# Tuning a nanobody against a leucine-rich repeat protein

A tryptophan on one of the target's helices offers its broad indole ring to the binder, with aliphatic side chains nearby and acidic residues scattered around them. The target is a leucine-rich repeat protein, possibly a single domain of it, and the binder is a 122-residue nanobody. Every structure and outcome here is a computed prediction, untested at the bench.

Target sequence: MIPTDLYRYSPEQRQALADDPTTSPALLRQLAGDSLTWIKVSVASNPSTPEDVLCDLAHTGDTLLRLMIAENPSTPSDLLDELSLTDDPDILFALLTHPHTSDSLARSLGKRLHHIEQARG

Starting nanobody: EVQLQASGGGFVQPGGSLRLSCAASGSSVNPGLIGWFRQAPGKEREFVSAIKWDLATTSYYADSVKGRFTISRDNSKNTVYLQMNSLRAEDTATYYCAPLPRGKDGDRYDYWGQGTQVTVSS

Predicted starting complex, target first:
Amino acid sequence: MIPTDLYRYSPEQRQALADDPTTSPALLRQLAGDSLTWIKVSVASNPSTPEDVLCDLAHTGDTLLRLMIAENPSTPSDLLDELSLTDDPDILFALLTHPHTSDSLARSLGKRLHHIEQARG
Amino acid sequence: EVQLQASGGGFVQPGGSLRLSCAASGSSVNPGLIGWFRQAPGKEREFVSAIKWDLATTSYYADSVKGRFTISRDNSKNTVYLQMNSLRAEDTATYYCAPLPRGKDGDRYDYWGQGTQVTVSS
């Protein structure tokens, strides 16, 4: 089975599709497999990206993608809990202000960020 | 919209250094991240480095440039810098800076701008 003919699109056209919140979930899933980091960043930032795709992108371990997912307003709370397992203060700060972060996680994050700042000096 | 202009390219011998500048103007809107990208003739544009515009504490790098390139920001000049050390022939490319993510109302033909040429040759 051949996916949508993305090979006909330029990198800029693929990024435009990845940035567009009206792009279908099926197409966003295909774009998440793009070899270009900046297209994957656009998919990770897209509020319409399916939750399983966000999980797959987060599990690549790429810190930039994980930051974008932490800032994506559609990211589900269980993925936010997973993303909180880091010492990256940019990610933790994004989680602290995220609309799906639970009150208990938010309180935990506040303490953790304070300790990280004190430890760094 | 923020306007980003890359500059500082030039000719350099292998092992040399250059510092690129990405100057921001025309907007009070925070673009999130500022990214550096590069494109060599006949190749796809690739990610190089990124830094958050505001309270940045973390910098991001492609594996191919880690340890050689350093991204930094000077808020007093609204400018992001890419310090490129230990340059190699494969670093030869046009370098661009652009906000990440692009955003849905971005003008695709203005998004990348003109870029700045870096040529590493003996």

Numbering is sequential along each chain and follows no antibody scheme. At the start, the binder's framework residues F37, R45 and W112 surround that tryptophan, target W38, while binder F47 and Y60 cover target L64. The binder's CDR1 reaches target M68, its CDR2 meets target E71, D88 and D90, and its CDR3 lies against target S45 and M68.

Each variant carries one or more swaps and is compared with the reference, the best design up to that point.

## T58I

T58I ranks worse than the starting design. In CDR2, binder T58 hydrogen bonds to target D88 and D90, and its backbone also bonds to D90. With isoleucine, the complex cannot be modelled reliably, so there are no new contacts to read. The likely trouble is that a larger, greasy side chain replaces a hydroxyl between carboxylates. T58 stays.

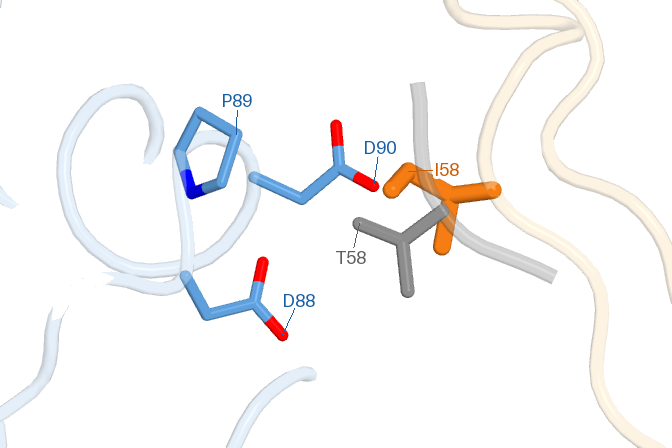
T58I near target D88, P89 and D90, with the old side chain in gray, the new one in orange and target residues in blue. Throughout, dashed lines are the polar contacts of just the one model drawn; a bond that most other predictions lack is treated as absent in the text.

## L55R/A56Y/T58S

L55R/A56Y/T58S is predicted to stabilize the complex. Binder L55 and A56, both in CDR2, only graze target D90. Now R55 rests against target F93 and forms a salt bridge with E117, while Y56 spreads over target P89, D90, F93, L113 and E117 and hydrogen bonds to E117. Binder S58 preserves the threonine's hydrogen bonds, and binder D107 picks up target E12.

The larger side chains plausibly help by reaching unused surface, though no single swap can claim the gain. All three enter the reference.

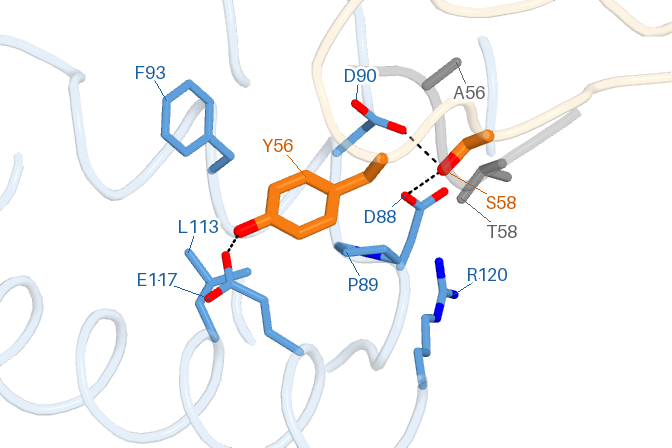
A56Y and T58S, with the old binder laid onto the new pose, among target D88, P89, D90, F93, L113, E117 and R120.

## P101G

P101G leaves predicted affinity about the same. Binder P101 in CDR3 leans on target S45, whereas glycine merely brushes V41 and S45. Elsewhere in the loop, R102 takes up target S45 and bonds to the backbone of D19, R108 forms a salt bridge with D19, and D107 leaves target E12. These changes may cancel out, and the reference keeps its proline.

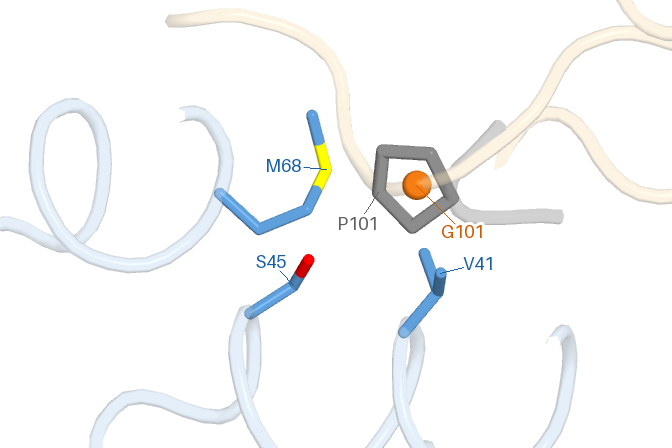
P101G beside target V41, S45 and M68.

## Y56H/T57L/L100F

Y56H/T57L/L100F ranks level with the reference. Histidine keeps none of binder Y56's contacts in a lasting way, and binder S58 loses a hydrogen bond to target D90. In exchange, L57 meets target P89 and makes a backbone hydrogen bond to R120, where T57 had only skimmed D90. In CDR3, F100 settles against target W38, V41 and L64, a patch that L100 hardly reached.

An unchanged outcome can hide losses and gains that offset each other, as seems likely here. None of these swaps is kept.

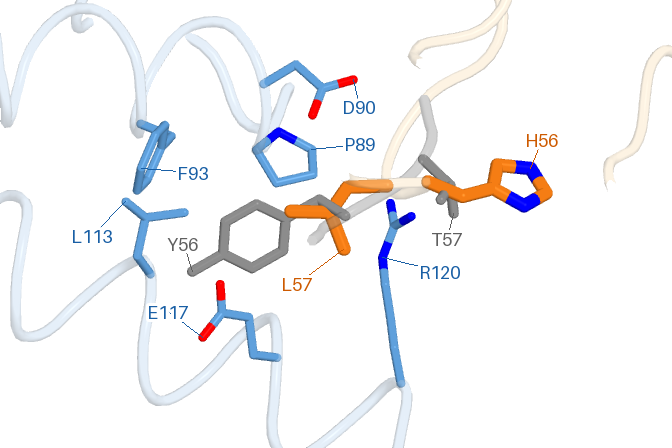
Y56H and T57L with target P89, D90, F93, L113, E117 and R120.

## G32R

With G32R, predicted affinity increases sharply. Binder G32 in CDR1 has no lasting contact with the target, but arginine reaches target E71 and forms a salt bridge. Binder W112 also gains a hydrogen bond to target E12, while binder E44, P101 and D107 let go of target L36, S45 and E12, respectively.

Because this swap comes alone, the gain belongs to it. The simplest explanation is that a long cationic side chain now pairs with an acid that glycine could not reach. R32 joins the reference.

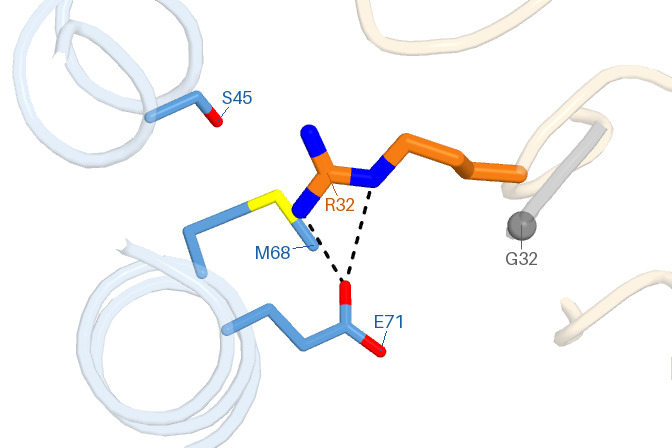
G32R near target S45, M68 and E71.

## L100F/R102Y/K104P

The calculation disfavors L100F/R102Y/K104P, a set of CDR3 swaps. Binder L100 touches target W38 in the current reference, while F100 sits against V41 and L64 instead. Binder R102 lies along target Q15, but Y102 only grazes Q15 and D19. P104 contacts target D19 and gives up K104's salt bridge with D20, and binder W112 loses its bond to target E12.

Removing positive charges beside an acidic stretch may be costly, but the effects cannot be separated. The reference stands.

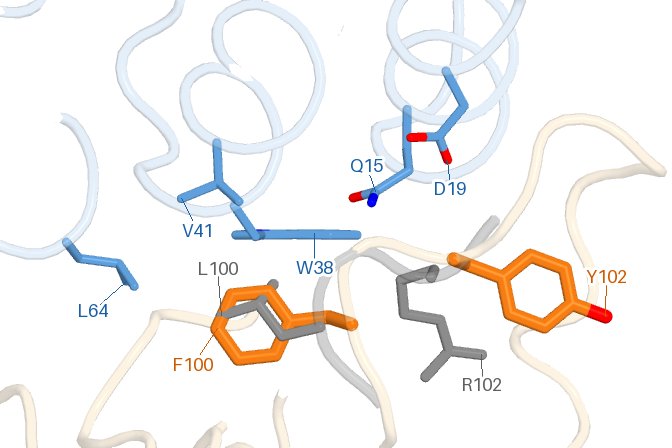
L100F and R102Y with target Q15, D19, W38, V41 and L64.

## K52R

K52R is expected to be a much weaker binder. In CDR2, binder K52 forms a salt bridge with target E71 and lies against L67 and D90. Arginine keeps the bridge and the D90 contact but loses L67, while binder P101 regains target S45.

So small a change in contacts hardly explains so large a drop. The bulkier guanidinium may fit poorly here, a reminder that conserving charge does not guarantee conserving fit. K52 is retained.

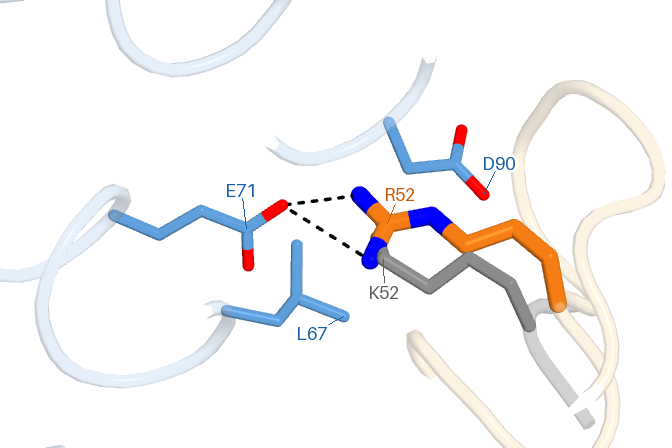
K52R among target L67, E71 and D90.

## G103V

G103V is favored by the calculation. The backbone of binder G103 in CDR3 hydrogen bonds to target Q15 and D19, whereas valine makes no persistent target contact. The gains appear at other binder residues: R102 reaches target W38, and Y109 meets target Q15 and makes a backbone hydrogen bond to E12. Binder W112 loses its bond to target E12.

Valine allows fewer backbone conformations than glycine, so it may work indirectly by reshaping the loop. V103 is carried forward.

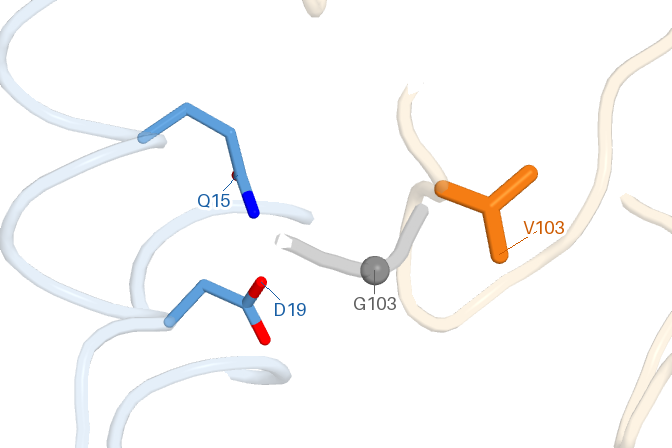
G103V beside target Q15 and D19.

## R102K

R102K is predicted to destabilize the complex strongly. Binder R102 touches both target Q15 and W38, and lysine keeps only Q15. Binder L100 also loses W38, and in CDR2 the backbone hydrogen bonds from Y56 to target R120 and from T57 to target D90 disappear.

Charge is unchanged, which suggests that arginine's reach and flat guanidinium matter beside the indole. R102 stays.

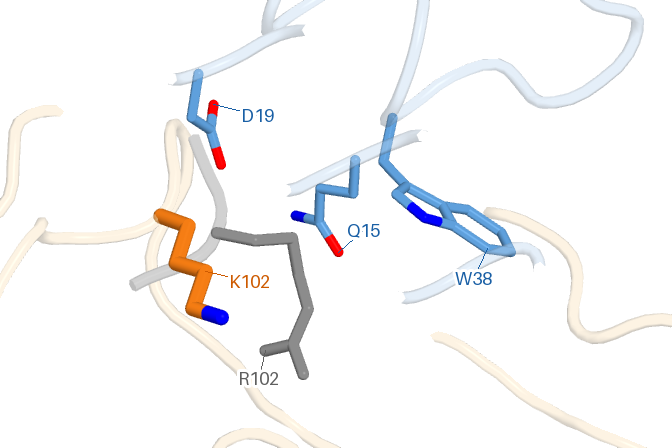
R102K with target Q15, D19 and W38.

## L100V

Predicted affinity decreases steeply with L100V. By now binder L100 contacts target W38, V41 and L64, and valine holds none of them. The backbone bonds from binder Y56 to target D90 and R120, and from T57 to D90, are lost as well, although binder R45 gains a salt bridge with target E12.

Valine is probably too short for this hydrophobic patch, which both leucine and phenylalanine can reach. The reference keeps L100.

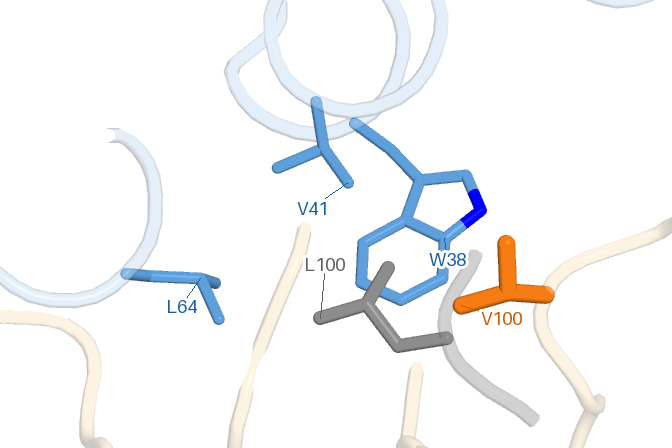
L100V near target W38, V41 and L64.

## L33K/Y56L/S58G

L33K/Y56L/S58G ranks far worse. In the reference, binder L33 in CDR1 covers target L64, L67 and M68, Y56 spans the surface from target P89 to R120, and S58 bonds to target D88 and D90. The variant yields no trustworthy model of the complex.

Each swap is a plausible liability: one puts a charge against hydrophobic residues, another removes an aromatic ring, and the third deletes a hydroxyl. Their shares of the loss are unknown, and all are dropped.

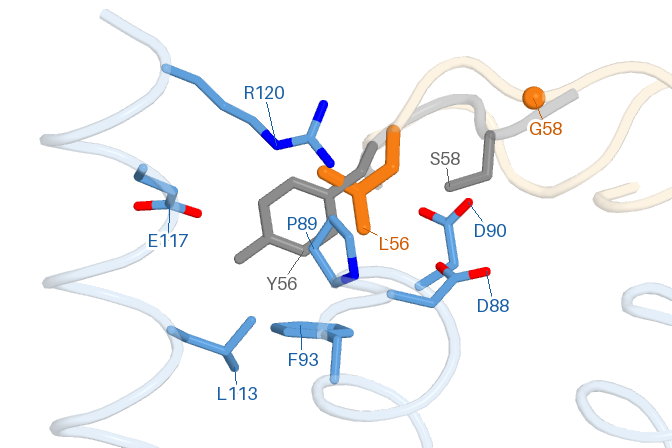
Y56L and S58G with target D88, P89, D90, F93, L113, E117 and R120.

## R32G/D54S/P101R

R32G/D54S/P101R is expected to be a weaker binder. Returning binder position 32 to glycine removes its salt bridge with target E71, and R101 finds no stable partner where proline touched target V41 and M68. In CDR2, S54 hydrogen bonds to target D90, which D54 only brushed. Neighboring binder residues slip: K52 from target L67, R55 from F93, and the Y56 backbone from D90.

Undoing G32R probably contributes, given that swap's effect alone. The reference is unchanged.

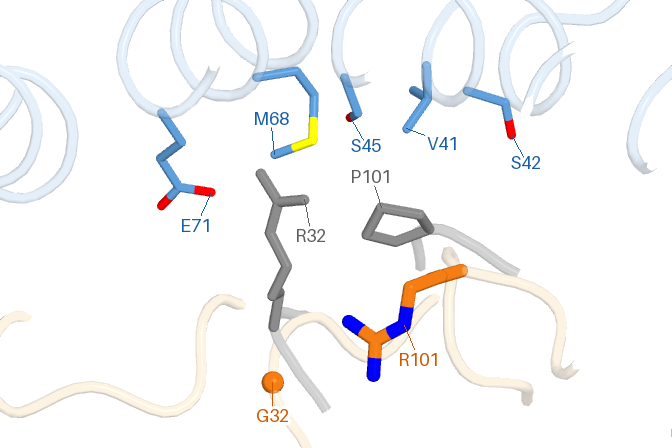
P101R and R32G near target V41, S42, S45, M68 and E71.

## R102H

The calculation strongly disfavors R102H. Histidine keeps binder R102's contact with target Q15 but trades W38 for D19. Binder L100 again loses target W38, P101 shifts from target V41 to S45, and Y60 loses contact with target D88.

Like lysine, histidine fails to hold the tryptophan, supporting the inference that arginine helps seat CDR3 against it. R102 remains.

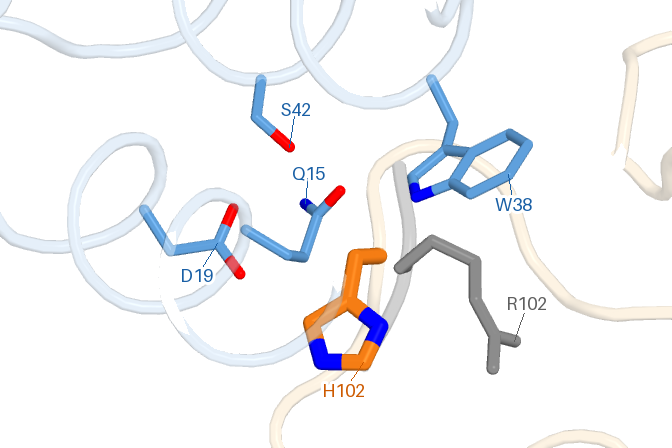
R102H among target Q15, D19, W38 and S42.

## R32Q/R55I/D110N

R32Q/R55I/D110N is predicted to destabilize the complex substantially. Neutral Q32 only skims target E71, where R32 formed a salt bridge. I55 preserves R55's contact with target F93, but binder Y56 loses contacts with target D90 and E117. In CDR3, N110 ends the close approach of binder D110 to the like-charged target E12 and finds no lasting partner, while binder R45 pairs with E12.

Any relief of repulsion appears to be outweighed, perhaps by the lost bridge to E71. The swaps are discarded.

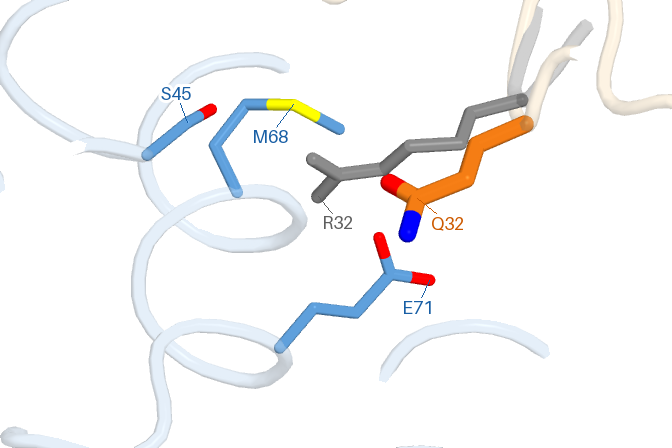
R32Q beside target S45, M68 and E71.

## D54N/Y56L/Y109Q

With D54N/Y56L/Y109Q, predicted affinity decreases greatly. Binder N54 stays as peripheral as D54. L56 retains target P89 and E117 but loses the tyrosine's other contacts, including its hydrogen bonds. In CDR3, Y109 lies along target Q15, A16 and D19 and bonds to E12 and D19, whereas Q109 has no consistent contact. Binder L33, K52 and R55 also lose target L64, L67 and F93, respectively.

Removing broad aromatic contacts at both ends of the site is a likely cause, though neither is isolated. The reference stands.

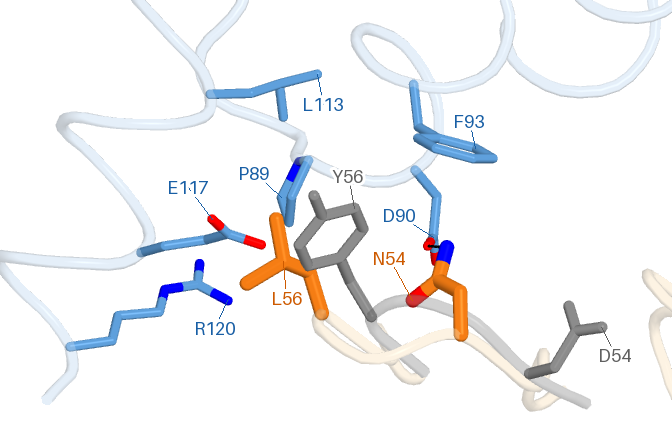
Y56L and D54N with target P89, D90, F93, L113, E117 and R120.

## The resulting design

The best design carries G32R/L55R/A56Y/T58S/G103V. It ranks far better than the start, and its interface is predicted with confidence.

Final nanobody: EVQLQASGGGFVQPGGSLRLSCAASGSSVNPRLIGWFRQAPGKEREFVSAIKWDRYTSSYYADSVKGRFTISRDNSKNTVYLQMNSLRAEDTATYYCAPLPRVKDGDRYDYWGQGTQVTVSS

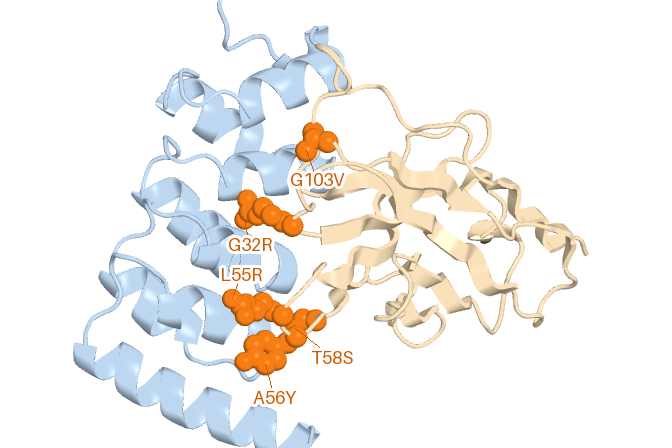
The whole final complex, with the target in pale blue, the binder in pale orange and side chains that differ from the start as orange spheres.

## What this target wants

The predictions favor a well-covered hydrophobic center. Binder F37, R45, L100, R102 and W112 surround target W38, while binder L33, F47 and Y60 cover the patch around target L64. Position 100 appears to need at least leucine's reach, and position 102 prefers arginine to lysine or histidine.

At target E71, the calculations favor positive side chains of particular shapes: arginine at binder position 32 and lysine at 52. Target D88 and D90 suit a small hydroxyl-bearing residue at binder position 58. Binder Y56 and Y109 make broad contacts at the edges of the site, although their individual worth is untested, and valine at 103 is favored over glycine, probably through loop shape.

The changes to avoid, by these predictions, are isoleucine at binder position 58, a shortened side chain at 100, loss of the positive charge at 32, and lysine–arginine exchanges at 52 or 102, however conservative they look.